The target was a bacterial type I restriction modification DNA specificity domain-containing protein.

Target sequence: MIKLLQWVFGPIRAELGSVFEVIAGGDIPKNGISAIETEEYCYPILSNGINEKSLYGWTNQARIKNPSLTVSARGTIGWTSYREKPFFPIVRLLVLTPKINLNLKYAYYFMNSIENNYEIPQSGIPQLTKPMIQSKIITLPPLEKQSSIVSVLDNFNTLTNSLSEGLPKEIELRQKQYEYWRNQLLNFNE

Starting minibinder sequence: SEEELRRDKELLIAAYRRAIRKWKRLGGTGEVYMPTAGLKIVLSPSLLKFLSEKVDDIARAVGL

Modelled complex:
Amino acid sequence: MIKLLQWVFGPIRAELGSVFEVIAGGDIPKNGISAIETEEYCYPILSNGINEKSLYGWTNQARIKNPSLTVSARGTIGWTSYREKPFFPIVRLLVLTPKINLNLKYAYYFMNSIENNYEIPQSGIPQLTKPMIQSKIITLPPLEKQSSIVSVLDNFNTLTNSLSEGLPKEIELRQKQYEYWRNQLLNFNE
Amino acid sequence: SEEELRRDKELLIAAYRRAIRKWKRLGGTGEVYMPTAGLKIVLSPSLLKFLSEKVDDIARAVGL
Repeated sequence: MIKLLQWVFGPIRAELGSVFEVIAGGDIPKNGISAIETEEYCYPILSNGINEKSLYGWTNQARIKNPSLTVSARGTIGWTSYREKPFFPIVRLLVLTPKINLNLKYAYYFMNSIENNYEIPQSGIPQLTKPMIQSKIITLPPLEKQSSIVSVLDNFNTLTNSLSEGLPKEIELRQKQYEYWRNQLLNFNE
Repeated sequence: SEEELRRDKELLIAAYRRAIRKWKRLGGTGEVYMPTAGLKIVLSPSLLKFLSEKVDDIARAVGL
């Protein structure tokens, strides 16, 4: 069905809540926290935050076992990460697990492109909620196009990481190239 | 299978026809959600206008 939709009309537009199962992280595991990684405590406990700041500790329990996306619900709201390995989400960290056959890295780049586009209420505790993220619209081109877009964008990310020893200005230019091409490649006119 | 493909074409065309009817009832403006294949698909006004004019031609072109 999805391939037929895409072949007749190209990219389809769908609510994230129909494409992904969305769950929010809960409480820290009752029994089984370690400050360091060990053979027994091998699953990261992930909270809101950027990169290494998302790591709270380690546990012997994995709540999320399949590749997924995490989206920060508090703090640096909208920050999206690609998670290949099992983990345990806490503190309302949003977890998006695919319900359909799609390229998860494509979805990562799409979510990265909208991470500043959430309308967070100014009153109370600022938070990105399940309904807010579920109502966002993702554009899904055919799988082959998803893979092509990922291949291009991965090259820019790899170059940025490989040039970490380079001049700060060169790193900035590569980041601007990445953002430019991400915007161009994800712009599906109707 | 060919039977499954034909059924999928029929379901898709029926979903578009339902979406066109909903859009017209709402005054022929705005976006319409089209549930199909377990997705909640969003149809733009420009696509709905095209479909309202061409859905029968599209059905014939895909063999229905």

All structures and binding effects described here were predicted by computation, and none was measured in a laboratory.

Predicted binding to the target after L39P was greatly reduced. Leu39, on the binder's second strand, had rested against the target's hydrophobic Ile2, Val19 and Ile100, and the proline variant could not be placed reliably on the target. Proline has less reach than leucine and lacks a backbone NH, so it may have disturbed both the packing and the strand.

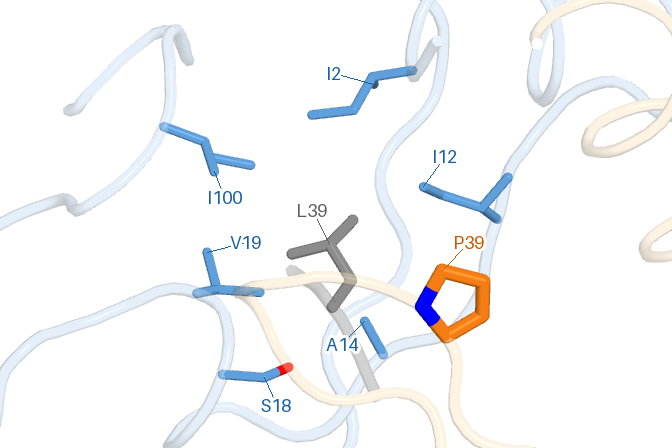
L39P laid onto the earlier design's pose, with the old side chain gray, the new one orange, and target residues including Ile2, Val19 and Ile100 blue. Here and below, any dashes link polar atoms that lie close in one sampled model; a bond that most other predictions lack is treated as absent in the text.

Applied to the starting design, L39R was predicted to disfavor binding strongly. No dependable bound structure emerged. Arginine would have brought a long, charged side chain to the nonpolar patch that leucine had covered, where shedding water from the charge was probably costly.

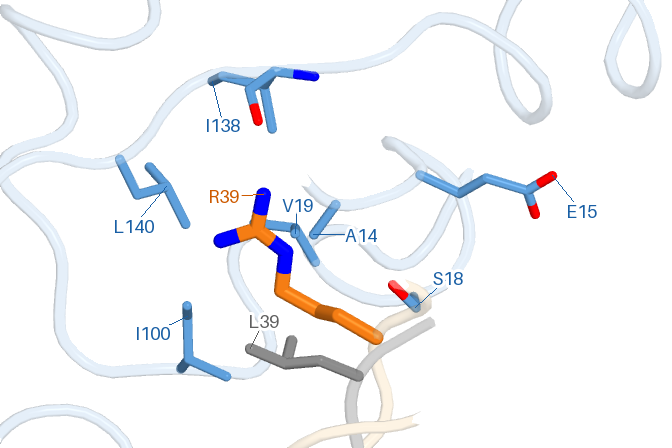
L39R overlaid on the earlier design's pose, near target Ala14, Val19 and Ile100.

With I41Y, affinity was expected to fall sharply. The binder's Ile41, also on the second strand, had packed against target Leu5, whereas the variant's position on the target was uncertain. Isoleucine is compact and suits a strand, and the space may have been too tight for a ring with a polar hydroxyl.

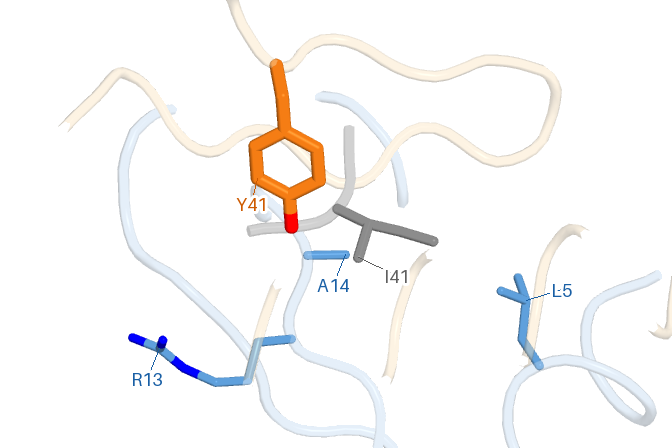
I41Y overlaid on the earlier design's pose, near target Leu5, Arg13 and Ala14.

Modelled binding after V42I was essentially unchanged. Val42, on the binder's second strand, formed a backbone-to-backbone hydrogen bond with target Arg13 and lay against target Arg13 and Ile137. Isoleucine kept all of this and also reached target Ala14. Both residues are beta-branched, which probably preserved the strand pairing, but the extra contact brought no clear gain and the edit was not kept.

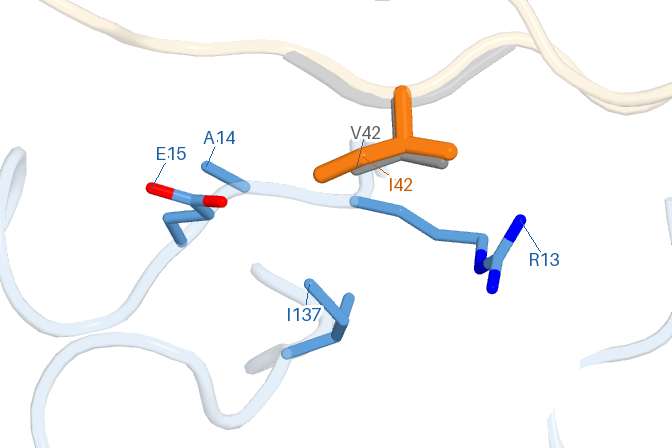
V42I with target Arg13, Ala14, Glu15 and Ile137.

Made in the starting design, L39Y heavily disfavored computed binding. Leucine's contacts with target Ile2, Val19 and Ile100 again gave way to an unreliable model of the complex. Since tyrosine fared poorly as proline and arginine had, the site seemed to need leucine's size and shape as well as its nonpolar character.

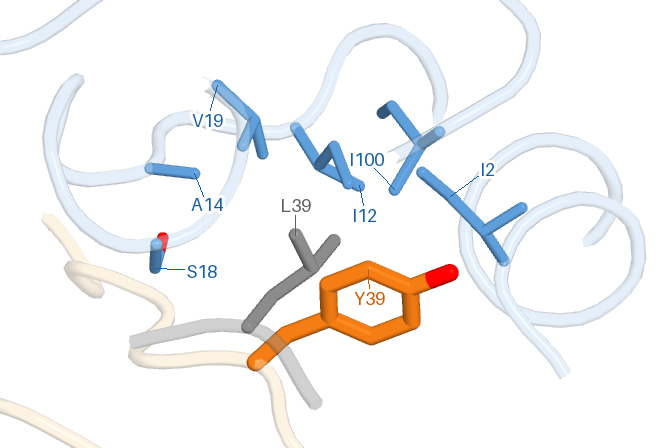
L39Y with target residues including Ile2, Val19 and Ile100.

With V62F, affinity was predicted to increase. Val62, near the end of the binder's second helix, had made no lasting contact with the target. Phenylalanine reached Leu4 and Val8 on the target's N-terminal helix, and the binder's Leu12 gained a contact with target Met1. The larger ring probably covered hydrophobic surface that valine was too short to reach. This variant became the best design so far.

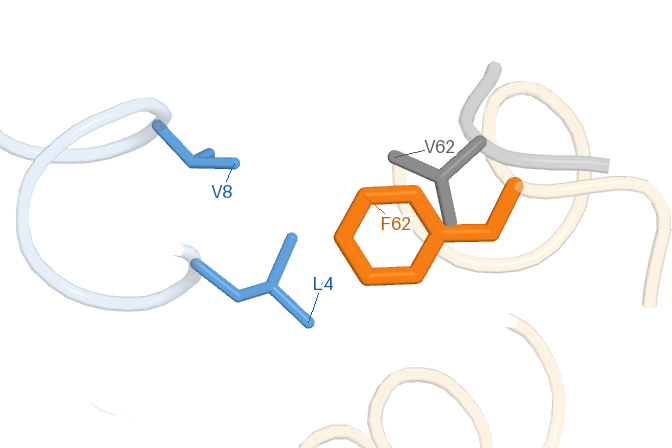
V62F with target Leu4 and Val8.

Computed binding after L47E was greatly improved, and the edit was carried forward with V62F. Leu47, in the binder's second helix, had no consistent partner on the target, while glutamate lay against target Phe9. Elsewhere, binder Leu5, Tyr16 and Ile41 gained contacts with target Leu4, Val8 and Ile12, respectively. Binder Tyr33 lost a hydrogen bond to target Glu15, and binder Phe62 lost touch with target Val8.

Glutamate can rest its methylene groups on a ring while leaving its charge in water, which may have suited this position. No salt bridge appeared for it, however, and the contacts did not fully explain so large a gain.

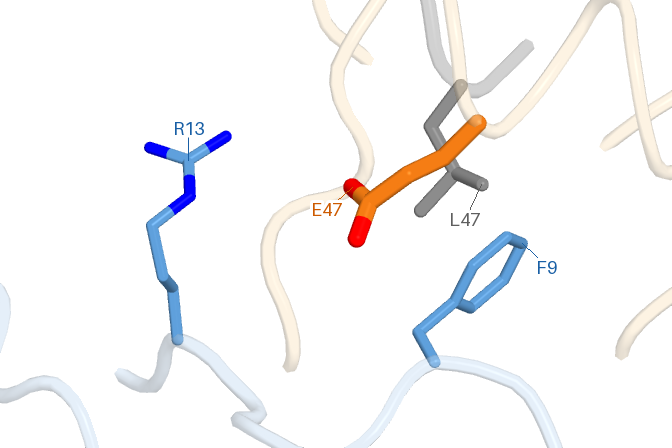
L47E with target Phe9 and Arg13.

Applied to the best design so far, Y16F was predicted to favor binding. In that design Tyr16, on the binder's first helix, touched target Val8, whereas phenylalanine met target Leu5, Val8 and Phe9. Removing the hydroxyl probably let the ring settle more fully into this nonpolar surface. Binder Leu43 also reached target Phe9, although binder Thr36 parted from target Leu5 and binder Leu39 from target Ser18 and Val19. Y16F was kept alongside L47E and V62F.

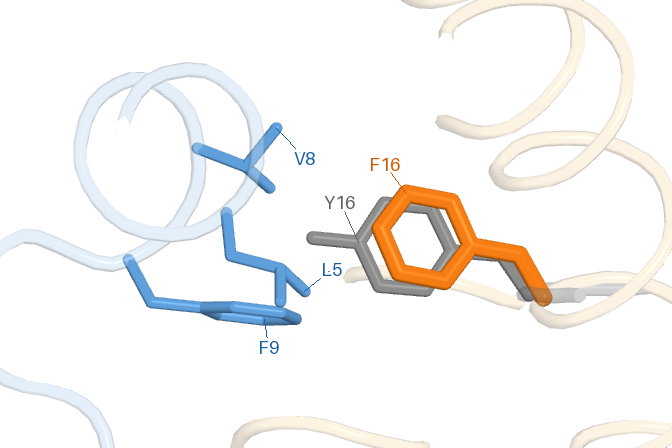
Y16F with target Leu5, Val8 and Phe9.

With D8L, affinity was expected to stay about level. Asp8, in the binder's first helix, lay against target Met1 and hydrogen-bonded to its backbone. Leucine retained the packing but could not make the bond, and binder Thr36 gained a contact with the same methionine. Added nonpolar contact may have offset the lost polar one. Asp8 was retained.

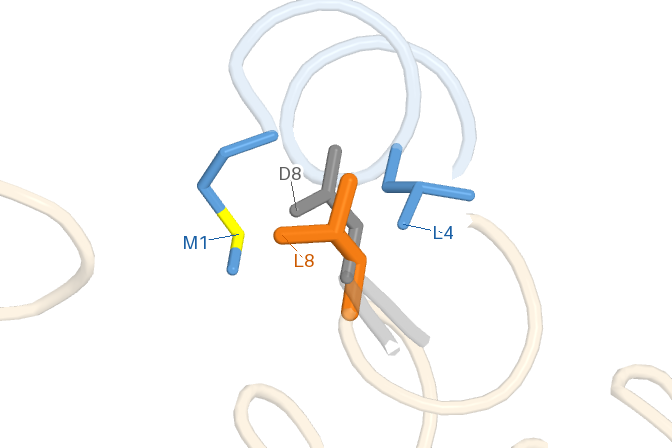
D8L with target Met1 and Leu4.

Predicted binding after F62W was much the same. In the best design so far, the binder's Phe62 sat against target Leu4 and Trp7. Tryptophan held both and added target Val8, while binder Leu39 regained target Ser18. Phenylalanine had apparently already captured most of the benefit of an aromatic ring here, and it stayed in the design.

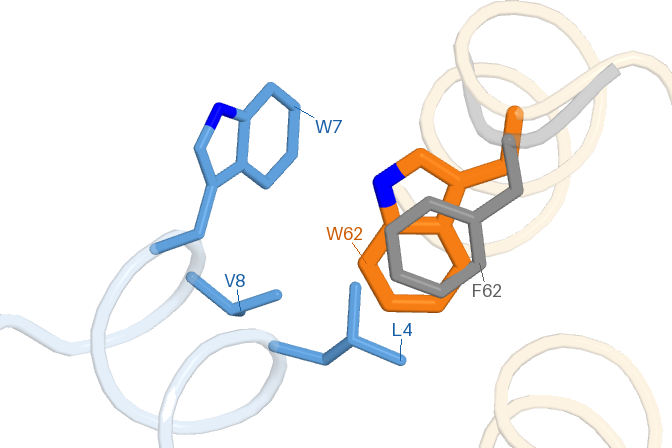
F62W with target Leu4, Trp7 and Val8.

Introduced into the best design so far, A61V was neutral for modelled binding. Ala61, on the binder's second helix, only grazed target Trp7. Valine made fuller contact with that ring, and binder Leu39 again touched target Ser18. The added surface may have been too small or too exposed to matter, and the edit was set aside.

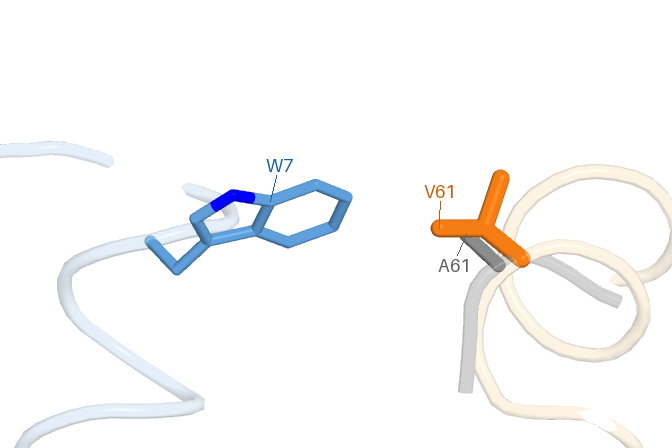
A61V with target Trp7.

With K40S, affinity was predicted to hold steady. Lys40, on the binder's second strand, packed against target Glu15 and formed a salt bridge with it, while its backbone hydrogen-bonded to the Glu15 backbone and to target Ser18. Serine kept the packing and backbone bonds and replaced the salt bridge with a hydrogen bond. This suggested that the positive charge was dispensable when the strand pairing and a polar contact remained. The edit was not carried forward.

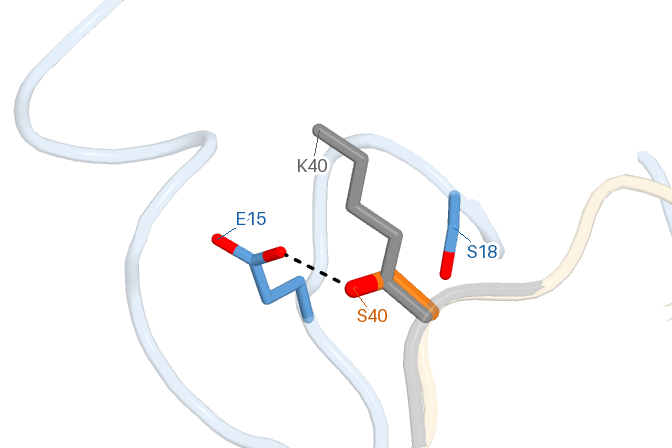
K40S with target Glu15 and Ser18.

Computed binding after T36M showed no clear change. Thr36, on the binder's first strand, had only brushed target Met1 and Leu5. Methionine settled against target Met1, and binder Leu39 recovered target Ser18 and Val19, but binder Asp8 lost its hydrogen bond to the Met1 backbone. The gains and the loss may have cancelled, and threonine remained.

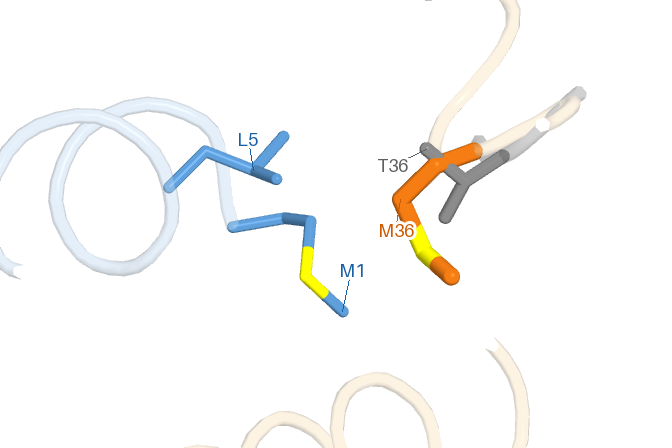
T36M with target Met1 and Leu5.

Applied to the best design so far, A61E was predicted to be neutral for binding, and it was not adopted. Glutamate leaned on target Trp7, which the binder's alanine had scarcely reached. With alanine, valine and glutamate all performing alike, position 61 looked like a tolerant site at the edge of the interface.

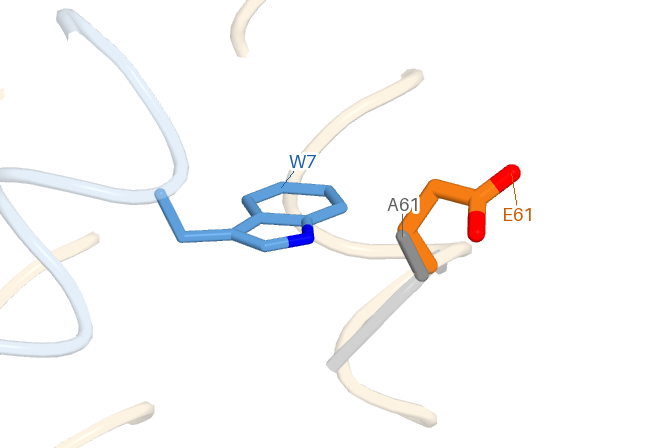
A61E with target Trp7.

With K9M, affinity was expected to decrease. Lys9, on the binder's first helix, lay against target Leu4, and so did methionine. Elsewhere, binder Asp8 lost its hydrogen bond to the backbone of target Met1 and binder Ile58 lost contact with target Val8, although binder Leu39 gained target Ser18. The local contact did not explain the decline, which may have reflected a small shift in how the binder's helices sat. Lysine was kept.

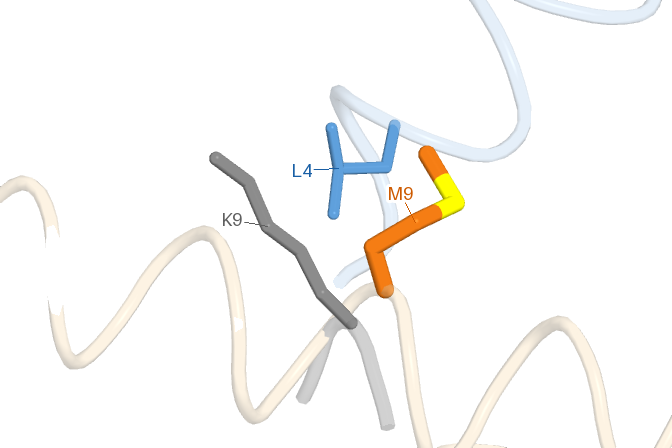
K9M with target Leu4.

Modelled binding after F16I was reduced. The binder's Phe16 had spanned target Leu5, Val8 and Phe9, but isoleucine reached only Phe9, and binder Glu47 lost its contact with that ring. Binder Met34 and Thr36 gained contacts with target Phe9 and Leu5, respectively, and binder Tyr33 hydrogen-bonded to target Glu15, without making up the difference. The shorter, branched side chain probably could not cover the helix face as the ring had, and the edit was dropped.

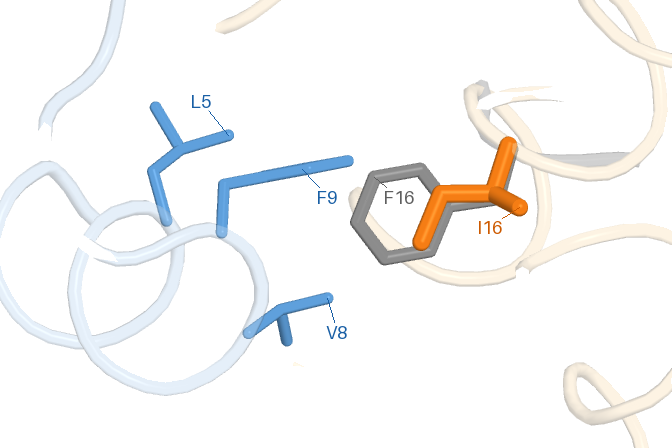
F16I with target Leu5, Val8 and Phe9.

The best design overall combined Y16F, L47E and V62F. It was predicted to bind far better than the starting design, and its interface was modelled with confidence.

Final sequence: SEEELRRDKELLIAAFRRAIRKWKRLGGTGEVYMPTAGLKIVLSPSELKFLSEKVDDIARAFGL

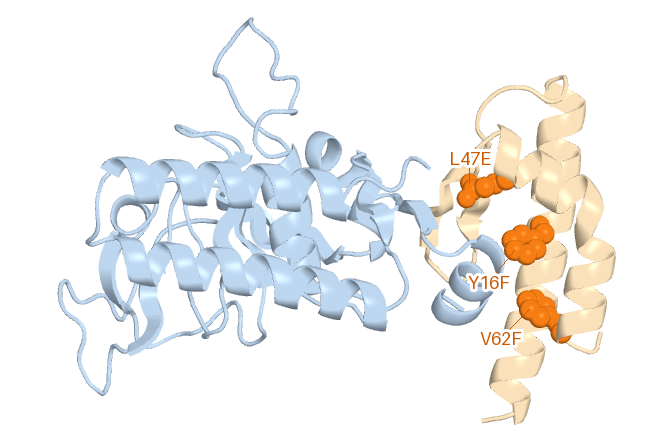
The whole final complex, with the target pale blue, the binder pale orange, and the side chains changed by Y16F, L47E and V62F as orange spheres.

The predictions favored a binder that covered the hydrophobic face of the target's N-terminal helix, particularly Leu4, Leu5, Trp7, Val8 and Phe9. At binder position 16, phenylalanine did better than the more polar tyrosine or the smaller isoleucine. Position 62 called for an aromatic ring, with phenylalanine and tryptophan about equal. Glutamate at 47 was strongly preferred to leucine, and lysine at 9 was preferred to methionine, so making a position more hydrophobic was no general route to improvement. Binder Leu5, Leu12, Leu43, Leu51 and Ile58 also lined this face but were never varied.

The favored designs also paired the binder's second strand with target Arg13 and Glu15 through the backbone at positions 42 and 40. Valine or isoleucine served at 42, and lysine or serine at 40. Beside them, the predictions called for aliphatic side chains, leucine at 39 and isoleucine at 41, and the clearest things to avoid were proline, arginine or tyrosine at 39 and tyrosine at 41. Binder positions 8, 36 and 61 tolerated the edits tried, but added contact there brought no predicted gain in binding.